Interviewer: The target is a putative pterin-4-alpha-carbinolamine dehydratase: MSNLHELKCEACHIDAPKVTDLELEEMLQGISQWRVIERDGIKQLEREFTFKNFKLAWAFSNKIAELAEAEFHHPTITLEWGKVTVCWWSHSAKGLHKNDFICAAKTDRCLE

The starting design is a 67-residue minibinder: LYSRLEVEPEDDDDNVAIVRVAKEEGDPDYLQVTIRNRKSDYSFAEVERFGKIAHQQLVEIFKRREQ

Predicted complex (target, then binder):
């Protein structure tokens, strides 16, 4: 598989297939700082990002919002003083889709 | 374009401002940003102000992409 951050998110239709457990394990290697969590029976990719202050955290959250619009795939973002938590998941798959891993990898690149 | 801002005066420790933006109401592919005031770093009025600013910024981001 090519580097995830270089890929473009695909259109994700109702009943889109979830990634298999094998695909999940393989793609997680490219985003090793992300963890799989489950909320209300739905698997999600989550990473916490820490910053020196609220201003820098807020600026990062806006970069992620811009990324989400560019990819037409949207996360849940929690902004706190000095911390941003980003959760990627797909409503149409009710869980994890390849797009979530692509966007997680692109999110990591927003630190650069 | 659908958006909403909710500001929740919570119990002692957590005030939140929640912004959701989507292409249309009911769209499952929505962006949510939650501003959480952990440990009372900010007053409720400040959290409300941050929520209003974030709401405007996020709506603007969505509108630019539609053009």
């Amino acid at each position: 598989m090519s580097n995830l951050h270089e890929l473009k998110c695909e259109a994700c239709h109702i009943d889109a297939p979830k990634v298999t457990d094998l695909e999940l394990e393989e793609m997680l290697q490219g985003i090793s700082q992300w963890r799989v969590i489950e909320r209300d029976g739905i698997k999600q990719l989550e990473r916490e990002f820490t910053f020196k202050n609220f201003k820098l955290a807020w600026a990062f959250s806006n970069k992620i919002a811009e990324l989400a619009e560019a990819e037409f795939h949207h996360p849940t973002i929690t902004l706190e003083w000095g911390k941003v938590t980003v959760c990627w998941w797909s409503h149409s798959a009710k869980g994890l889709h390849k797009n979530d891993f692509i966007c997680a990898a692109k999110t990591d690149r927003c630190l650069e | 374009l659908y958006s909403r801002l909710e500001v929740e005066p919570e119990d002692d420790d957590d005030n939140v401002a929640i912004v959701r933006v989507a292409k249309e109401e009911g769209d499952p592919d929505y962006l949510q940003v939650t501003i959480r005031n952990r440990k009372s770093d900010y007053s409720f009025a400040e959290v409300e102000r941050f929520g209003k600013i974030a709401h405007q910024q996020l709506v603007e981001i969505f509108k630019r992409r539609e053009q």

Where do they meet?

Designer: The binder's third strand pairs with the target's backbone at Ile77 and Leu79. Its helix lies along the target helix running from Phe54 to Ala70, and its loops reach target His74, Trp81 and His91. All structures and binding effects here are computed, and only experiments could confirm them. Each variant is compared with the parent sequence, the best design up to that point.

Interviewer: What does Ala54Leu do in the binder's helix?

Designer: It is predicted to bind better. Alanine only grazes target Trp58, whereas leucine rests against the ring, and binder Ile35 shifts from target Leu79 to Trp58 too. The larger side chain probably fills out a hydrophobic cluster. Leu54 joins the parent sequence.

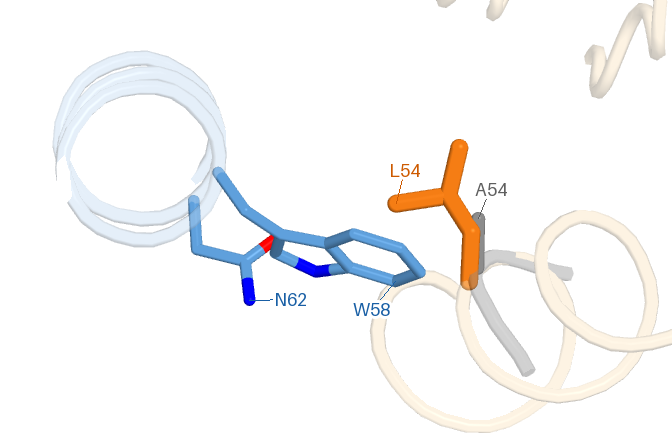
Ala54Leu beside target Trp58 and Asn62, with the old side chain gray, the new one orange and target residues blue. In every panel, a dashed line is a polar contact in that particular model; the text goes by what most predictions agree on, which may be fewer bonds.

Interviewer: And Asn15Leu, in the second strand?

Designer: Predicted binding is far worse, so Asn15 stays. The asparagine has no lasting contact with the target, yet the variant cannot be placed reliably. The contacts do not explain this.

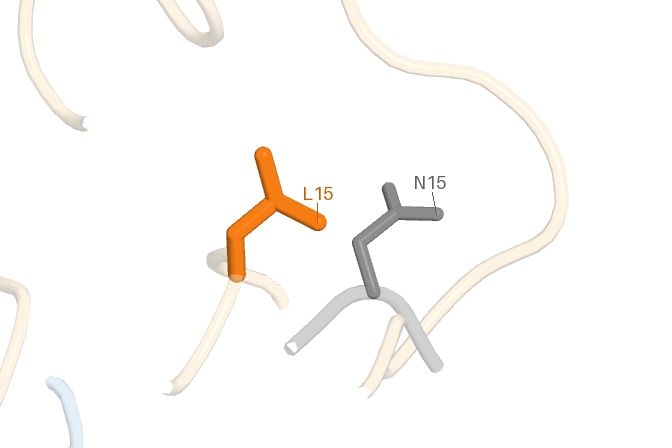
Asn15Leu overlaid on the parent's pose, with no target residue near enough to draw.

Interviewer: What about Gln32Arg, on the pairing strand?

Designer: It is predicted to bind about as well, and is not kept. Both residues hydrogen-bond to target Ile77 through the backbone, which may be why the side chain matters little. Elsewhere, binder Arg38 loses its salt bridge to target Glu80, while binder Asp29 adds a backbone hydrogen bond to target His74.

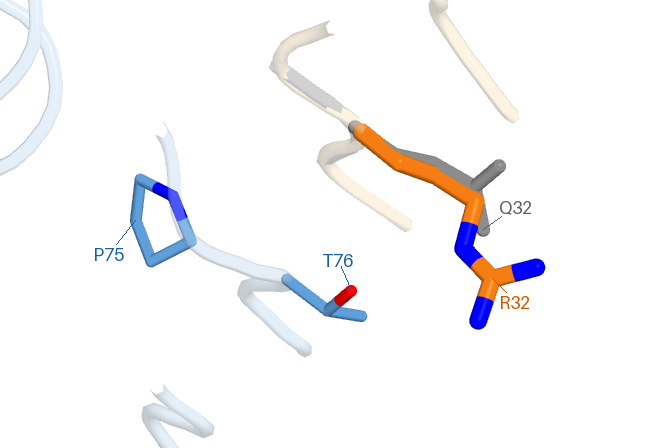
Gln32Arg with target Pro75 and Thr76.

Interviewer: How do Lys23Asn and Gln57Trp fare together?

Designer: That variant is predicted to bind far worse and is set aside. The loop swap at 23 removes a salt bridge to target Glu69. In the binder's helix, Gln57 hydrogen-bonds to target Trp58 and Asn62, whereas tryptophan lies against Asn62, Ala65 and Glu66. Binder Ile35 and Phe50 also lose touch with target Trp58. Either swap could be responsible.

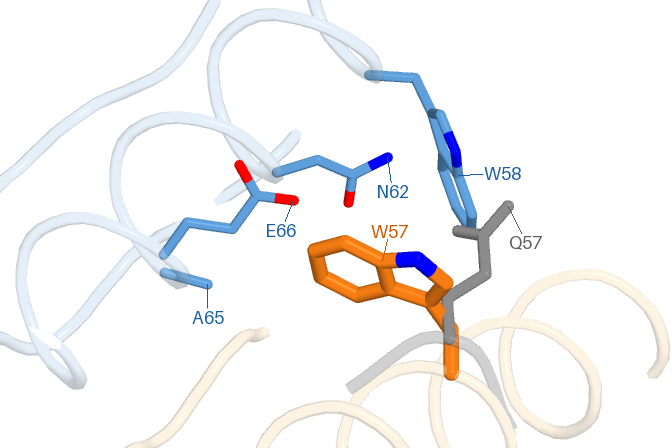
Gln57Trp with target Trp58, Asn62, Ala65 and Glu66.

Interviewer: What happens with Thr34Asn?

Designer: Predicted binding hardly changes, and Thr34 remains. Asparagine preserves the strand's backbone bonds to target Ile77 and Leu79 and adds packing and a hydrogen bond with Thr78. A new polar contact may only repay the cost of shedding water.

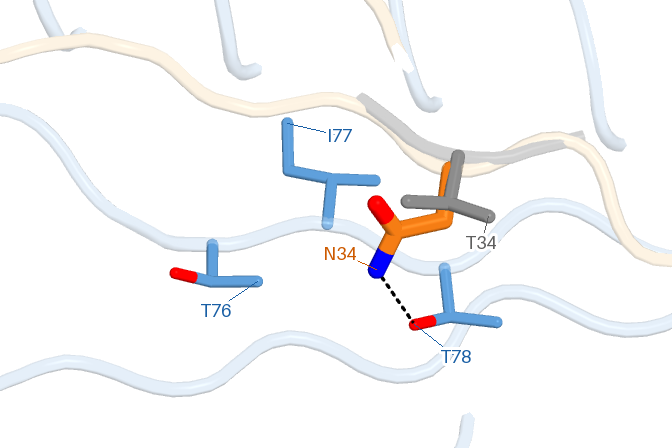
Thr34Asn with target Thr76, Ile77 and Thr78.

Interviewer: And Asp29Tyr, in the loop before that strand?

Designer: It is expected to bind far worse, so it is dropped. Aspartate sits against target His74 and hydrogen-bonds to both its backbone and its side chain. Tyrosine merely brushes it, suggesting that a bulky ring cannot reproduce this close polar fit.

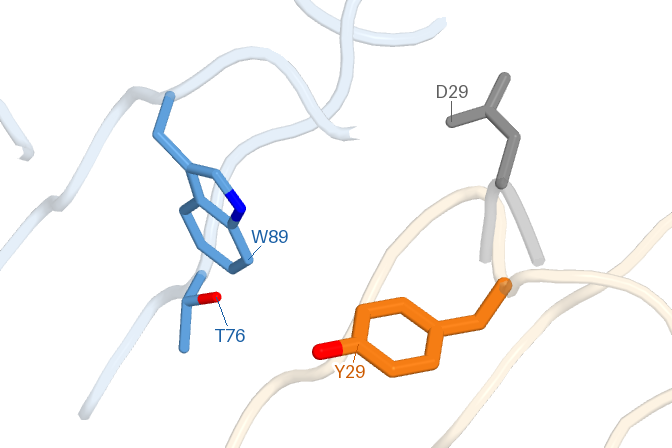
Asp29Tyr with target Thr76 and Trp89, the old binder overlaid on the new pose.

Interviewer: What does Thr34Glu do?

Designer: It leaves predicted binding about level, and the parent sequence stands. The backbone bonds to target Ile77 and Leu79 persist, while binder Ile35 and Arg36 pick up contacts with target Leu79 and Thr78, respectively. With threonine, asparagine and glutamate comparable, position 34 seems to contribute mainly its backbone.

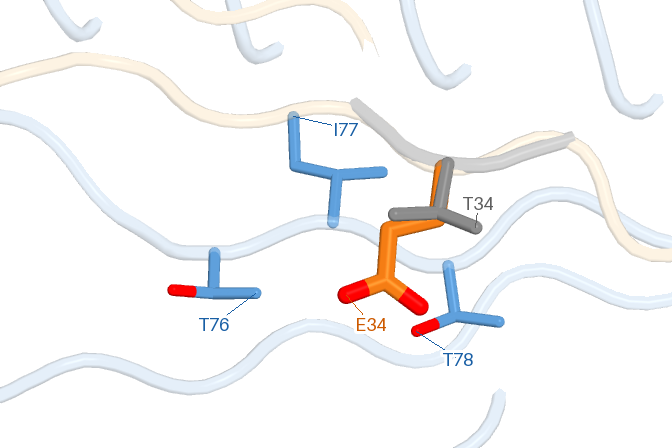
Thr34Glu with target Thr76, Ile77 and Thr78.

Interviewer: How about Leu31Glu with Ile61Tyr?

Designer: The pair is predicted to bind far worse, and neither is kept. In the parent sequence, strand residue Leu31 nestles against target Ala65, His74 and Pro75, and helix residue Ile61 against target Ala65, Glu66 and Glu69. The variant has no dependable bound arrangement. A buried charge or an oversized ring could each spoil this patch.

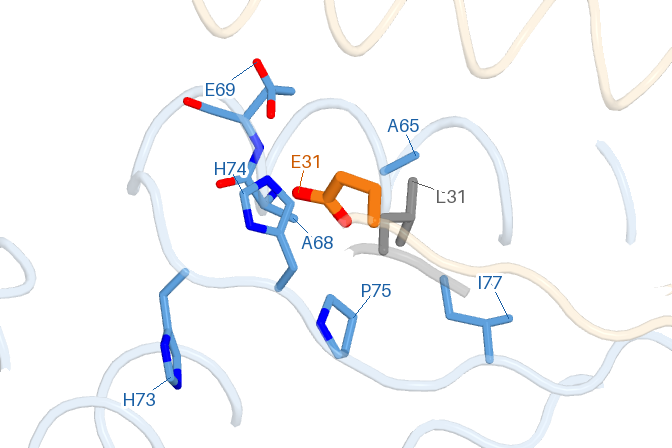
Leu31Glu overlaid on the parent's pose, near target Ala65, Glu69, His74 and Pro75.

Interviewer: And Arg36Asn, further along the pairing strand?

Designer: The prediction is far worse binding, so Arg36 stays. Arginine makes a backbone bond to target Leu79, and with asparagine the binder's placement becomes uncertain. Asparagine could make the same bond, so that contact alone does not explain the loss.

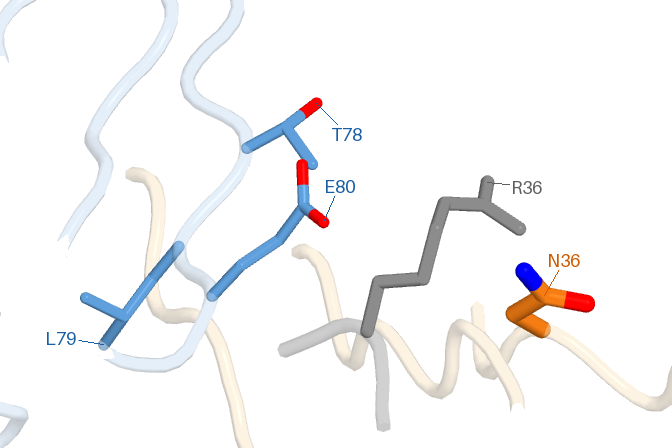
Arg36Asn overlaid on the parent's pose, with target Thr78, Leu79 and Glu80.

Interviewer: What comes of Lys23Glu plus Leu54Ile?

Designer: Together they are predicted to bind far worse and are discarded. Binder position 23 loses its salt bridge to target Glu69, though binder Arg65 forms one instead. Ile54 still meets target Trp58, but binder Ile35 no longer does. The charge reversal, isoleucine's branching close to the helix backbone, or both may be at fault.

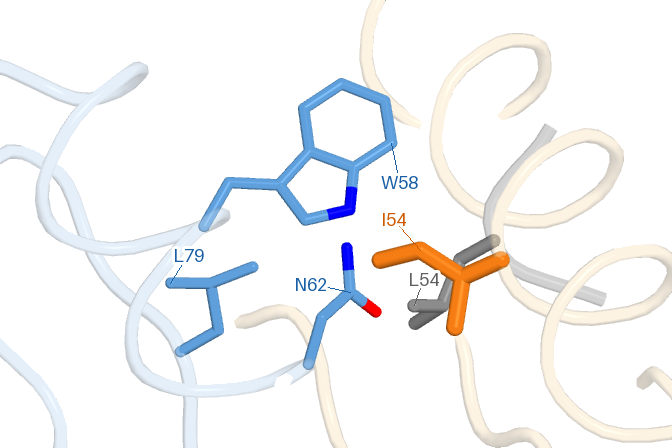
Leu54Ile with target Trp58, Asn62 and Leu79.

Interviewer: What about Asn37Leu, near the end of the pairing strand?

Designer: This variant is predicted to bind better. Asparagine has no stable partner, while leucine fits against target Phe54, Glu80 and Trp81. Binder Tyr42 leaves target Phe54 and gains a hydrogen bond to Trp81. Covering the aromatic patch apparently outweighs losing the salt bridge from binder Arg38 to target Glu80. The parent sequence now carries Leu37 and Leu54.

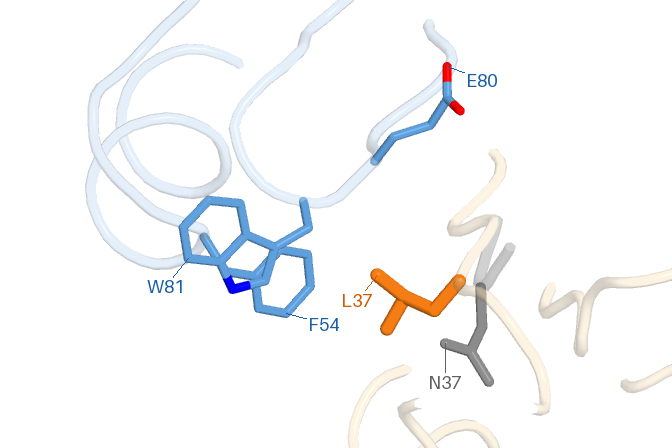
Asn37Leu with target Phe54, Glu80 and Trp81.

Interviewer: How does Asp29Ile compare?

Designer: Worse binding is predicted, and Asp29 is retained. Isoleucine's side chain cannot form aspartate's hydrogen bonds to target His74 and scarcely reaches it. Neighboring binder Pro28 also stops packing against target His91, so the loop probably sits less snugly.

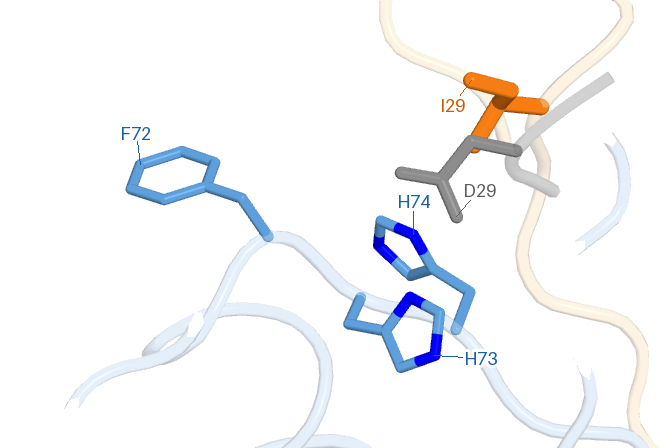
Asp29Ile with target Phe72, His73 and His74.

Interviewer: And Tyr42Glu combined with Gln57Leu?

Designer: They are predicted to bind far worse, leaving the parent sequence unchanged. Binder Tyr42 offers target Trp81 both packing and a hydrogen bond, and binder Gln57 does the same for target Trp58 while also bonding to Asn62. No convincing complex emerges without them, though the two losses cannot be separated.

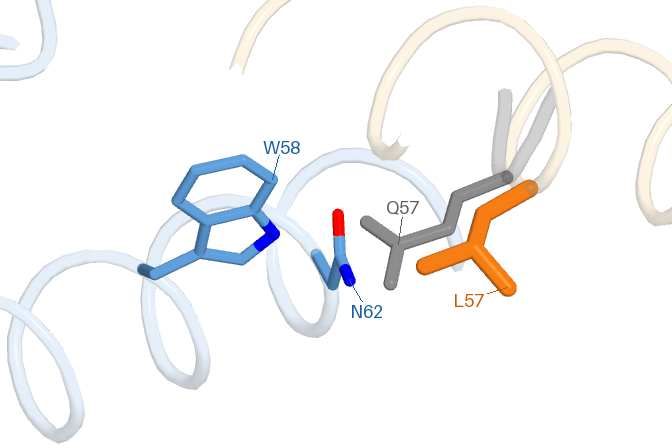
Gln57Leu overlaid on the parent's pose, with target Trp58 and Asn62.

Interviewer: What does Leu37Phe do?

Designer: It is predicted to bind worse, so Leu37 stays. Phenylalanine keeps the contact with target Phe54 but gives up Glu80 and Trp81, and binder Tyr42 loses its hold on target Trp81 as well. The patch seems to need leucine's shape along with its hydrophobicity.

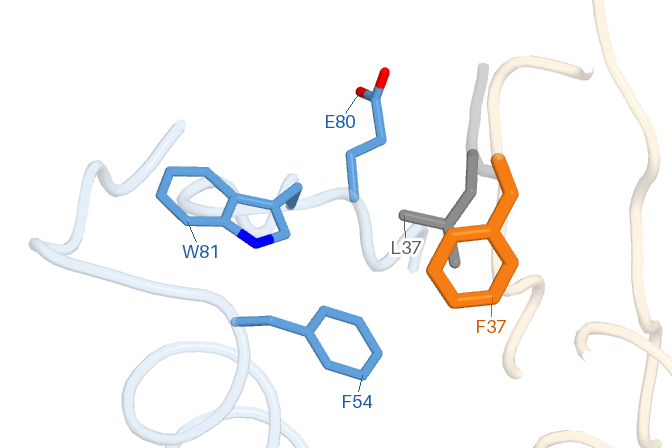
Leu37Phe with target Phe54, Glu80 and Trp81.

Interviewer: What if Arg36Asn and Gln57Leu come together?

Designer: Modelled binding is far worse, and neither carries forward. The parent's bonds from Arg36 to target Leu79 and from Gln57 to target Trp58 and Asn62 give way to an uncertain pose. Arg36Asn is already damaging alone, so this says little about Gln57Leu.

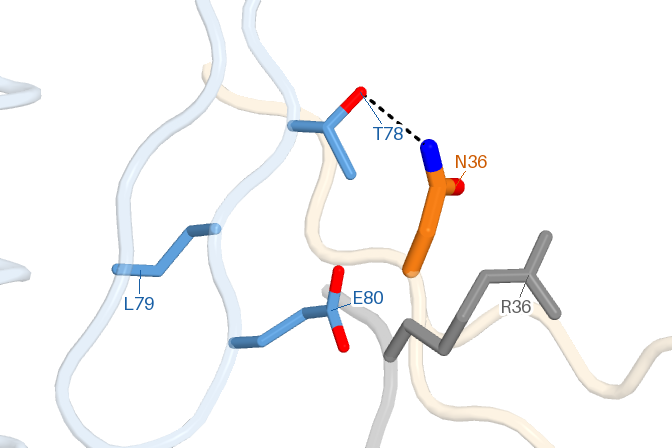
Arg36Asn with target Thr78, Leu79 and Glu80.

Interviewer: How about Asp29Asn with Phe62Arg?

Designer: The variant is predicted to bind much the same and is not adopted. Asn29 trades the hydrogen bonds to target His74 for contact with Phe72, and binder Gln32 loses its backbone bond to target Ile77. In the binder's helix, Arg62 gives up phenylalanine's contact with target His74 but adds a salt bridge to Glu69. Gains and losses may cancel.

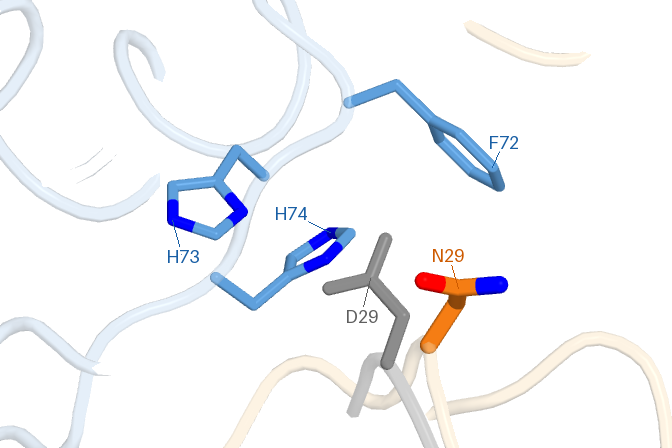
Asp29Asn with target Phe72, His73 and His74.

Interviewer: And Asp14Tyr with Glu60Asp?

Designer: This pair is predicted to bind better, and both enter the parent sequence. Neither original residue contacts the target steadily. Tyr14, in the second strand, just skims target Glu80, and Asp60, in the helix, remains without a target partner. Meanwhile binder Arg36 gains a salt bridge to target Glu80 and packing with Thr78, as binder Leu37 leaves Glu80. The benefit may be indirect, and neither swap can be credited alone.

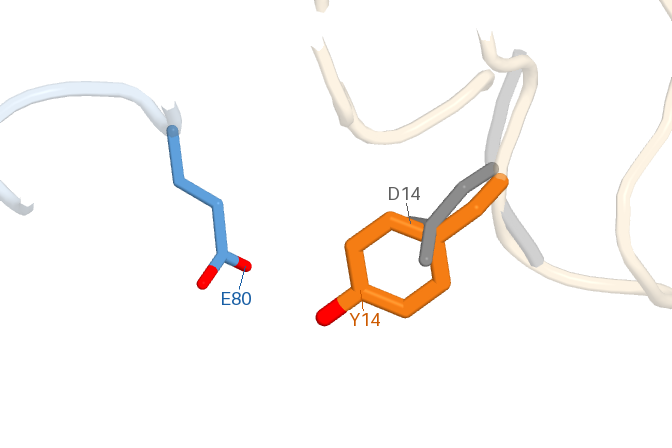
Asp14Tyr with target Glu80.

Interviewer: Which design is best overall?

Designer: The one carrying Asp14Tyr, Asn37Leu, Ala54Leu and Glu60Asp, which is predicted to bind far better than the start: LYSRLEVEPEDDDYNVAIVRVAKEEGDPDYLQVTIRLRKSDYSFAEVERFGKILHQQLVDIFKRREQ

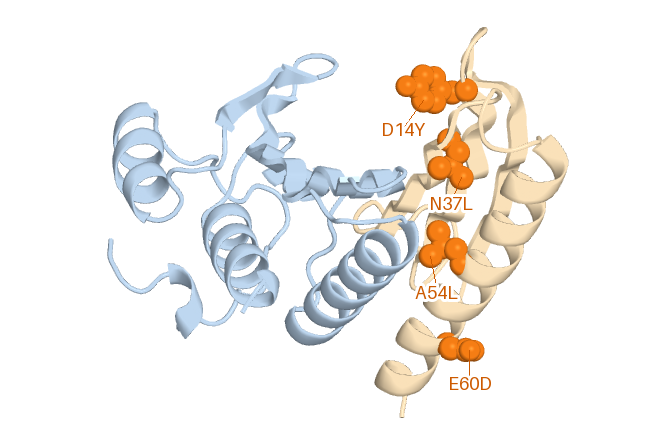
The final complex, with the target pale blue, the binder pale orange and side chains that differ from the start as orange spheres.

Interviewer: What does this target want from a binder?

Designer: The predictions favor a strand that pairs with target Ile77 and Leu79, flanked by well-fitted hydrophobic side chains. Leucine at binder position 54 joins Ile35, Phe50 and Ile53 around target Trp58, and leucine at 37 covers target Phe54 and Trp81. Binder positions 32 and 34 tolerate the polar replacements tried, but 36 favors arginine, within reach of target Glu80, and 29 favors a small polar residue such as aspartate facing target His74.

They also favor keeping binder Lys23, Leu31, Tyr42, Gln57 and Ile61, though that evidence comes only from paired swaps. The changes they argue against on the binder are tyrosine or isoleucine at 29, phenylalanine in place of Leu37, asparagine at 36, and leucine at 15, even though that position lies away from the interface.